Minibinder design against aminodeoxychorismate lyase

The site on this Pseudomonadota aminodeoxychorismate lyase posed a problem of mixed chemistry. It consisted mostly of loops, with exposed backbone groups, charges of both signs and scattered nonpolar side chains. A binder had to cover the nonpolar spots while compensating polar groups for the water it displaced. Nothing was measured in the lab, and every structure and outcome here came from prediction.

Target sequence: MQLNDATAVAEPPREAANDAATDAPRVWFDGKLVAIDSPQAPLTTHAMHYGSGVFEGIRSYATADGGAAVFRLPEHMERMRKGAELLGIDFDVARASEAVLETLRANRHADAYIRPLAWLGSGTIGLDVAPLTQHYMVATMATQVHLAGKAARLGVSGWRRNPATSLPPLKLCGGYVNSVLAKREAKQRGFDEALFVDAEGFVVECTGANVFMVRNGSITAASHPDALDGITRATLVELTGAHSRPVSLEELRQADEVFVCGTAAEVAPIASLDDAVFGDNPLTREFQALYARIVRGAEPRHARWLTVV

Starting binder, 66 residues: GAMRLSQMTPEERAEFEAIRKEESDLFDERYDGDGSLTDEQYNADLAEIQAKLRSFKERYERRIAQ

A model of the two together, with the target as the first chain:
Amino acid sequence: MQLNDATAVAEPPREAANDAATDAPRVWFDGKLVAIDSPQAPLTTHAMHYGSGVFEGIRSYATADGGAAVFRLPEHMERMRKGAELLGIDFDVARASEAVLETLRANRHADAYIRPLAWLGSGTIGLDVAPLTQHYMVATMATQVHLAGKAARLGVSGWRRNPATSLPPLKLCGGYVNSVLAKREAKQRGFDEALFVDAEGFVVECTGANVFMVRNGSITAASHPDALDGITRATLVELTGAHSRPVSLEELRQADEVFVCGTAAEVAPIASLDDAVFGDNPLTREFQALYARIVRGAEPRHARWLTVV
Amino acid sequence: GAMRLSQMTPEERAEFEAIRKEESDLFDERYDGDGSLTDEQYNADLAEIQAKLRSFKERYERRIAQ
Repeated sequence: MQLNDATAVAEPPREAANDAATDAPRVWFDGKLVAIDSPQAPLTTHAMHYGSGVFEGIRSYATADGGAAVFRLPEHMERMRKGAELLGIDFDVARASEAVLETLRANRHADAYIRPLAWLGSGTIGLDVAPLTQHYMVATMATQVHLAGKAARLGVSGWRRNPATSLPPLKLCGGYVNSVLAKREAKQRGFDEALFVDAEGFVVECTGANVFMVRNGSITAASHPDALDGITRATLVELTGAHSRPVSLEELRQADEVFVCGTAAEVAPIASLDDAVFGDNPLTREFQALYARIVRGAEPRHARWLTVV
Repeated sequence: GAMRLSQMTPEERAEFEAIRKEESDLFDERYDGDGSLTDEQYNADLAEIQAKLRSFKERYERRIAQ
């Protein structure tokens, strides 16, 4: 998270000023490390008009041994490859992964948020993508070392997620207008984040995070085909033993604790859902602390999730 | 179980909002402060806030059950 703000549950953490040696941050762009402001894109860039791009959100962490590591880089890159394949973008996982590491090293980032982006560029303004150029970039932004997120206030959105058969639940750039609409609605109503619910009353996800609840000591991860297959969600299911199943909105309103998770949010507690308010959340705090140790390499049995920078 | 804002008395609402303000202030100190708050002190202060929330919830539930 960001840093330090419940309103950042679904958003990248605010950039921290922790490295005065970089007067201009570097970005990896189409095979070269360049100053972040030097690349140009034509106004006819296809992704700018149609959202024909795919991205990821990844974090790196300073590790207990004094180095730095990227959390679950292979899984993030494979999810990005799936989105690239749908758009007809050639995506070399090995090269894309190395670009992440090269960018972190060039910026001397340890605790950072990482934004890889692949997109369709120039050639036509039509929907036949075959003649379009293809591009890849990686930006990294230093983050503060602390766990993100004040307890957030959720509001049930009037917007729905797209069914997976209409828009697959991957980080396709064009799909994020849906999240923008829901987040704006939530903020206008005095909430920090939006909760998506389907037409049958089942919980989908927040704009950038998956949903968990605790009830009578049992931990449940909300499962829904229209939700992102979150890497943080998968991590927490393994760590907590959570049951992965559909969750109705009514069940969620009656939970003892609610928390959400994502790369940016990490493990983020929920203070309220509409009129329902939650009390103490000791299991949420326990999971938050465990996750923080794992991403920094302080739990050796989970070292397989770390890619050394 | 969750509580309901609409079912709190004005006195309960004021107490609850004060506890939530303590929680918000602790978070601001940890993440926007000068860095002097240790992990141990943060965890201790958070545990006190958690105890206040649990006590509040128990009293609220007893009142609602009447």

In the starting model, the binder's N-terminal loop lay along target residues D275 to F278 and reached A255 and D256. Its first helix met the target around H146 to K150 as well as A271, V277 and F278, and its second helix faced mainly G279 to R285. Each variant was compared with the parent sequence, meaning the best design up to that point. All mutations were in the binder.

Variant 1. By the model's reckoning, L5Y with R20Y made a far weaker binder than the parent sequence. Binder L5, in the N-terminal loop, had rested against target V277 and hydrogen-bonded to D275 through its backbone. Binder R20, in the first helix, had lain against target A271 and hydrogen-bonded to the backbone of F278. The variant could not be placed reliably on the target. Rigid aromatic rings may have fitted poorly where leucine and a flexible arginine had been, but the two effects could not be separated.

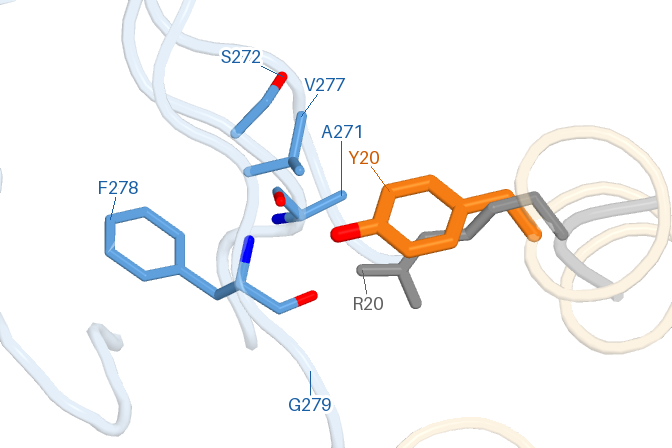
R20Y near target A271, V277 and F278, with the variant laid onto the earlier pose, the old side chain in gray, the new one in orange and target residues in blue. Each close-up shows one of several predicted models, with close polar atoms joined by dashes; some don't hold up in repeat predictions, and the text doesn't count them.

Variant 2. The prediction for G1A with Y31F was a large setback. Binder G1 had made a backbone hydrogen bond to target D256, and Y31, in the first helix, had leaned on target H146. Adding a methyl group at the N-terminus and removing the tyrosine hydroxyl were small changes, yet no dependable pose emerged. The original contacts did not explain so large a loss.

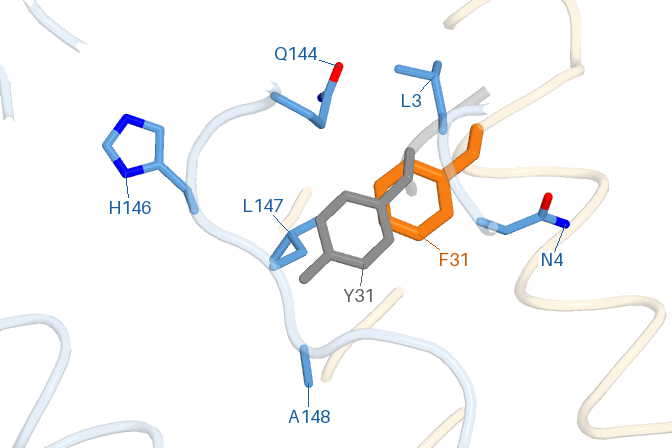
Y31F beside target H146, L147 and A148.

Variant 3. The binder carrying M8F was predicted to outperform the parent sequence. The loop methionine had only grazed target V277, and the phenylalanine did the same. Elsewhere, binder R4 gained contact with target D275, while F27 lost contact with target A148. A stiffer nonpolar side chain may have steadied the loop, though the contacts offered no clear explanation. M8F was carried forward.

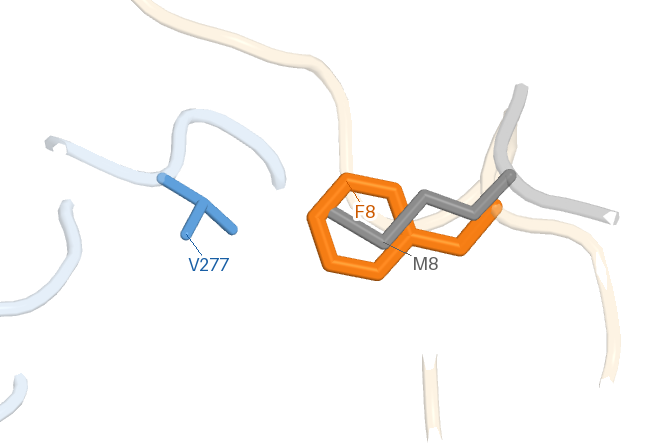
M8F beside target V277.

Variant 4. The modeled complex suggested that Q50Y greatly loosened binding. Binder Q50, in the second helix, had lain against target D280 and hydrogen-bonded to both the backbone and side chain of N281. Tyrosine touched target D280, N281 and R285 but kept neither bond. The salt bridges from binder E23 to target R285 and from binder K57 to target D256 also disappeared, as did the contact between binder L53 and target D280. The ring apparently could not replace an amide, which both donates and accepts hydrogen bonds.

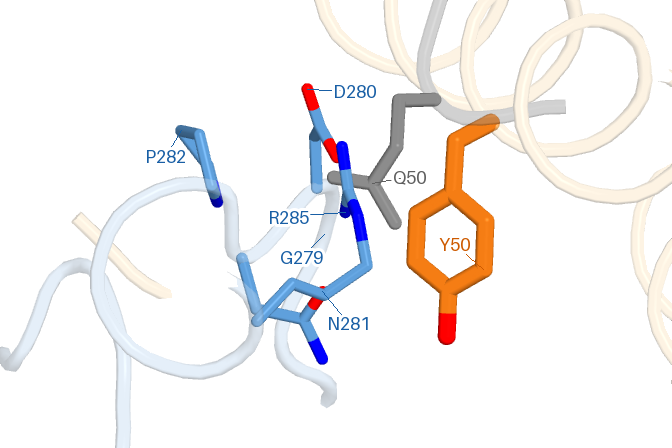
Q50Y among target D280, N281, P282 and R285.

Variant 5. F16Y with F27M was expected to leave the binder holding the target much more tightly. Both positions lay in the first helix. Binder Y16 kept the phenylalanine's contact with target V277 and added a hydrogen bond to the backbone of A271. Binder M27 covered target G149 and K150, as F27 had, and Y31 gained contact with target A148. Binder R4 lost its links to target R253 and D275, and binder K57 again lost its salt bridge. The new hydroxyl bond was a plausible benefit, as was a pliable methionine against the loop, but neither mutation was tried alone. Both were carried forward.

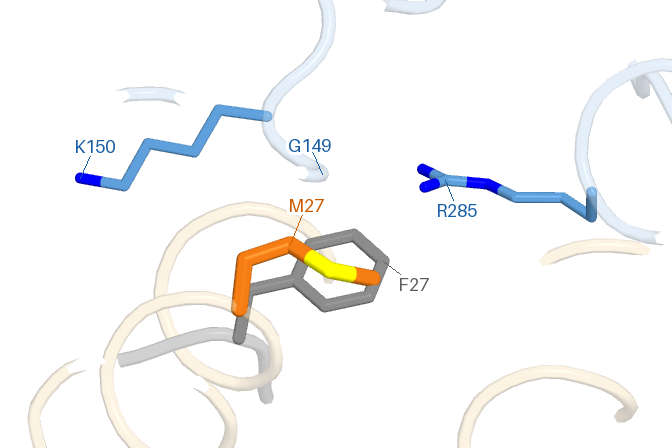
F27M near target G149, K150 and R285.

Variant 6. M3E gave a far weaker binder than the parent sequence, as the model judged it. Binder M3 had paired its backbone with that of target V277 and laid its side chain against the valine. With glutamate, the model found no convincing placement. A carboxylate was probably ill suited to this nonpolar contact, particularly with the acidic target D275 nearby.

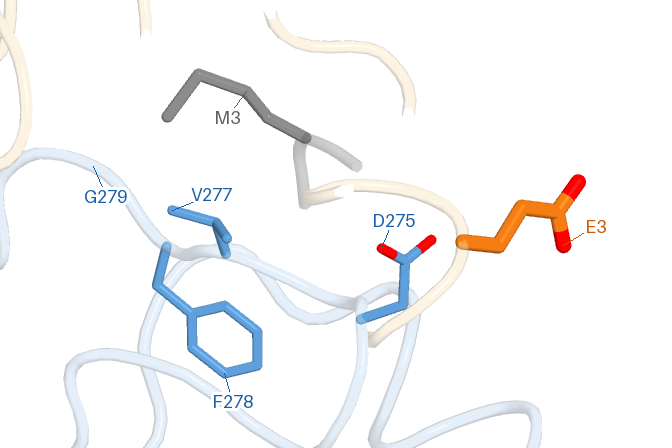
M3E near target D275, V277 and F278, with the variant laid onto the earlier pose.

Variant 7. For F8W, the computed result was a major setback. In the current parent sequence, binder F8 sat firmly against target V277. Tryptophan kept that contact, and no other contact changed, so the interface did not account for the loss. The larger indole may have been harder to accommodate within the binder's own loop.

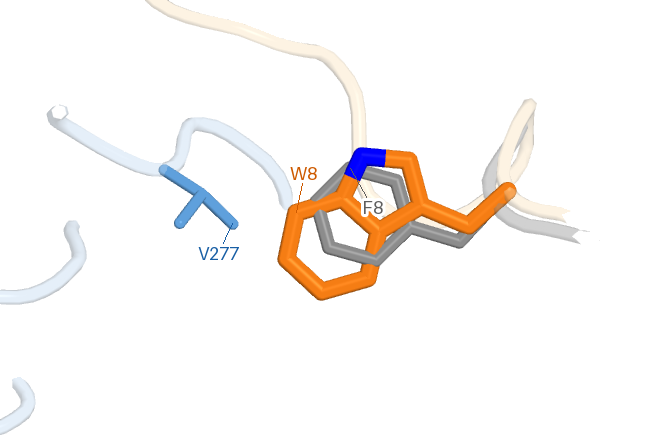
F8W next to target V277.

Variant 8. Carrying Y31F alone, the binder roughly matched the parent sequence in predicted binding. The phenylalanine kept the contact with target A148 and also reached H146. Binder R4 regained contact with target D275, and Y16 added a hydrogen bond to the backbone of target F278. The hydroxyl at position 31 thus seemed dispensable. This cast suspicion on G1A in variant 2, although the parent sequence had changed in between. Y31 was retained.

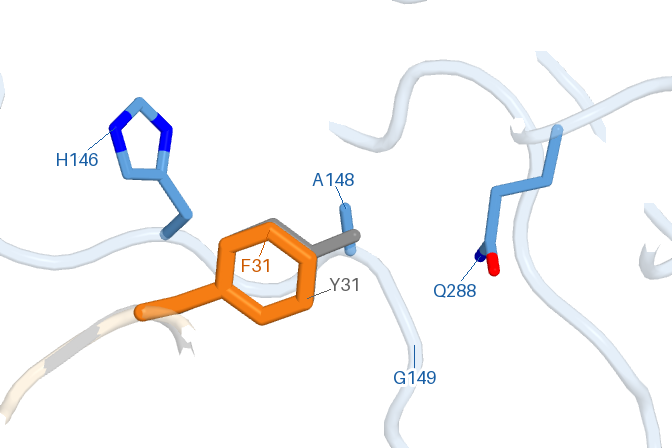
Y31F near target H146, A148 and G149.

Variant 9. Modeling suggested that G1S left binding essentially unchanged. Binder G1 had made backbone hydrogen bonds to target Q254 and D256. Serine bonded instead to the backbones of target R253, Q254, A255 and V277, and touched F278. Binder M3 and R4 gained contacts with target F278 and D275, respectively, but binder A2 lost its hold on target A255, A276 and F278. The N-terminus appeared to have traded one arrangement for an equivalent one. Since serine fitted, a simple lack of room could not explain variant 2. G1 was retained.

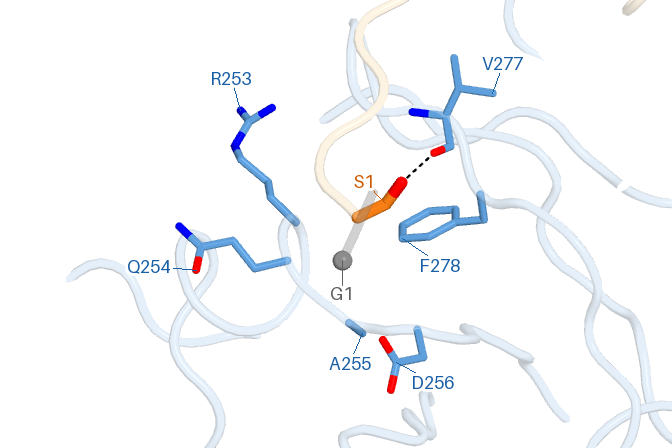
G1S among target R253 to D256, V277 and F278.

Variant 10. M3W with S24D was predicted to leave the binder far less tightly bound. Binder W3 kept the methionine's backbone pairing and side-chain contact with target V277 and spread onto F278 and G279. In the first helix, binder D24 pressed against target K150, which serine had only brushed, but formed no salt bridge. Meanwhile, binder G1 lost its bond to target D256, and A2 lost its links to target A255 and A276. The bulky indole may have displaced the N-terminus, though a cost from the aspartate could not be excluded.

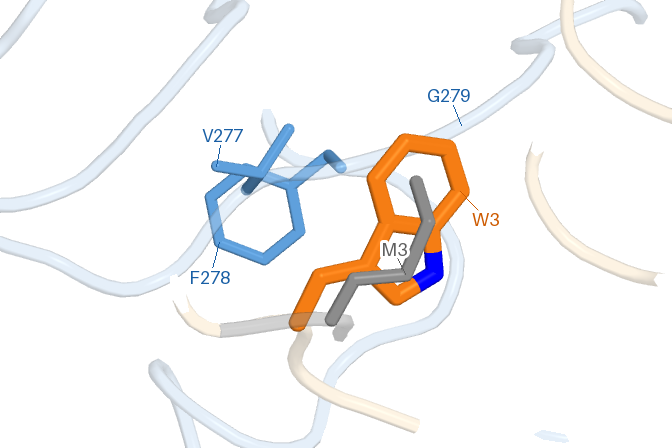
M3W alongside target V277, F278 and G279.

Variant 11. In the model's estimate, R54K bound about as well as the parent sequence. Binder R54, in the second helix, had lain against target D280 and formed a salt bridge with it. Lysine kept the contact and the positive charge without the bridge, while binder R4 picked up target D275. That particular ion pair seemed to contribute little, as is common when water competes for the charges. R54 was retained.

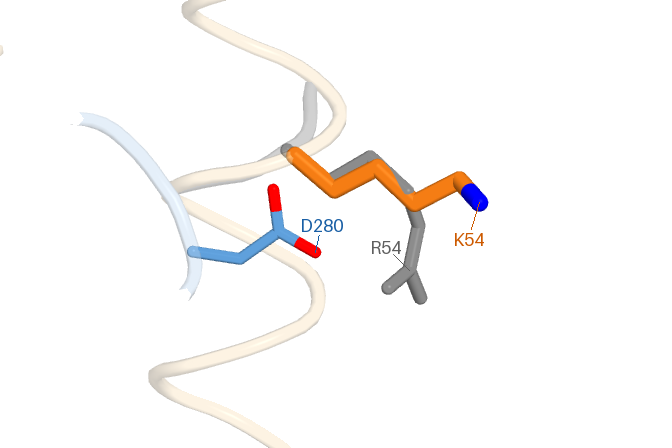
R54K beside target D280.

Variant 12. Y42V with L46F came out as a predicted setback. In the second helix, binder Y42 had made only marginal contact with target Q288, and valine made no lasting contact with the target. Binder F46 lay against target R285, as leucine had, while Y31 lost target A148. An aromatic ring can pair well with arginine, but the two mutations together brought no benefit. Either could have altered how the binder's helices sat together.

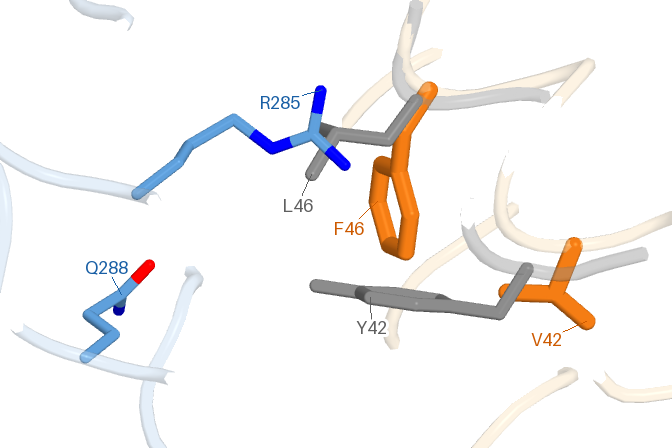
L46F and Y42V near target R285 and Q288.

Variant 13. A binder with R20E and E23K fell far short of the parent sequence in predicted binding. Both mutations reversed charges in the first helix, and the resulting pose was too uncertain to interpret. Glutamate could not donate the hydrogen bond that binder R20 had made to the backbone of target F278. Lysine put a positive charge where binder E23 had formed a salt bridge with target R285. Either mismatch could have been responsible.

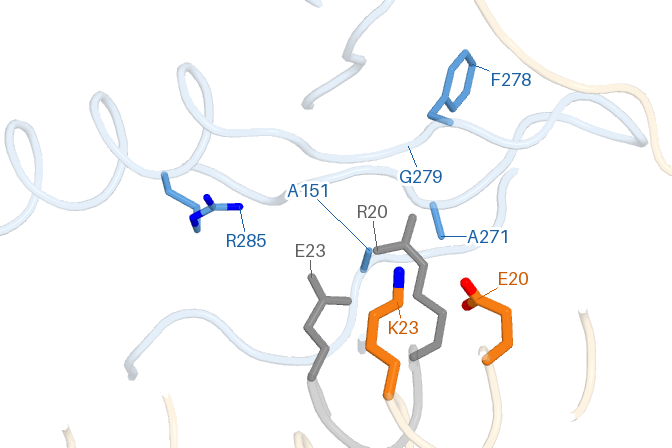
R20E and E23K near target A271, F278 and R285.

Variant 14. The computed complex indicated that Q50I loosened binding. Isoleucine touched target P282 and R285 but gave up the glutamine's contact with D280 and its hydrogen bonds to N281. Binder Y31 also lost target A148. The decline was smaller than with tyrosine, but both results suggested that new packing could not make up for the lost amide. Q50 was retained.

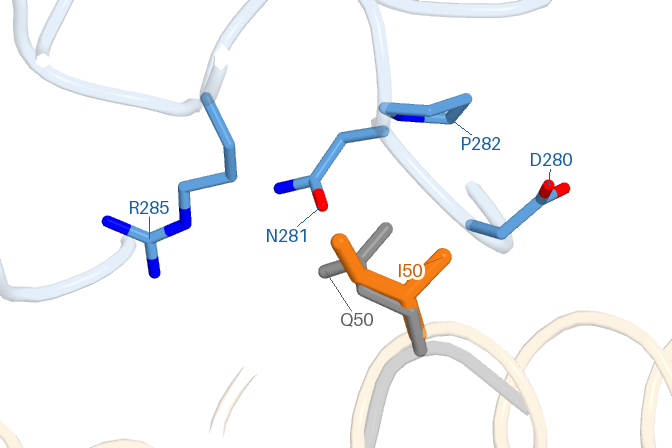
Q50I among target D280, N281, P282 and R285.

The best design overall was variant 5, which carried M8F, F16Y and F27M. It had a confidently modeled interface and was predicted to bind far better than the starting binder.

Final sequence: GAMRLSQFTPEERAEYEAIRKEESDLMDERYDGDGSLTDEQYNADLAEIQAKLRSFKERYERRIAQ

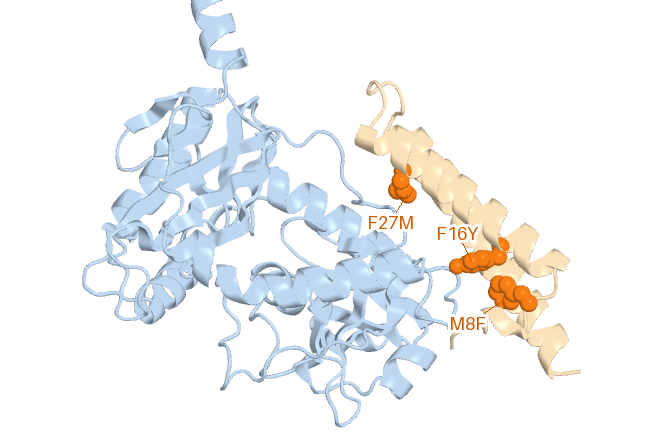
The whole final complex, with the target in pale blue, the binder in pale orange and side chains that differed from the start as orange spheres.

Overall, the predictions favored a binder that matched the target's exposed loop backbone and surrounded target V277 with nonpolar groups of moderate size. Binder residues 1 to 6 supplied backbone hydrogen bonds, while M3, L5, F8 and Y16 covered the valine. Phenylalanine did best at position 8, and glycine or serine served at position 1.

In the helices, the favored design placed hydrogen-bond donors, Y16 and R20, at the backbones of target A271 and F278, and the amide of Q50 at target N281. Acidic binder residues E23 and D28 faced target R285 and K150, and flexible M27 covered target G149 and K150. Of these, only Q50 was tested by single mutations. Binder position 31 accepted tyrosine or phenylalanine, and position 54 accepted arginine or lysine.

The predictions argued against an acid at binder position 3, tryptophan at position 8, and tyrosine or isoleucine in place of Q50. On the less direct evidence of paired mutations, they also disfavored replacing R20, reversing the charge of E23, and putting large rings at positions 3 or 5.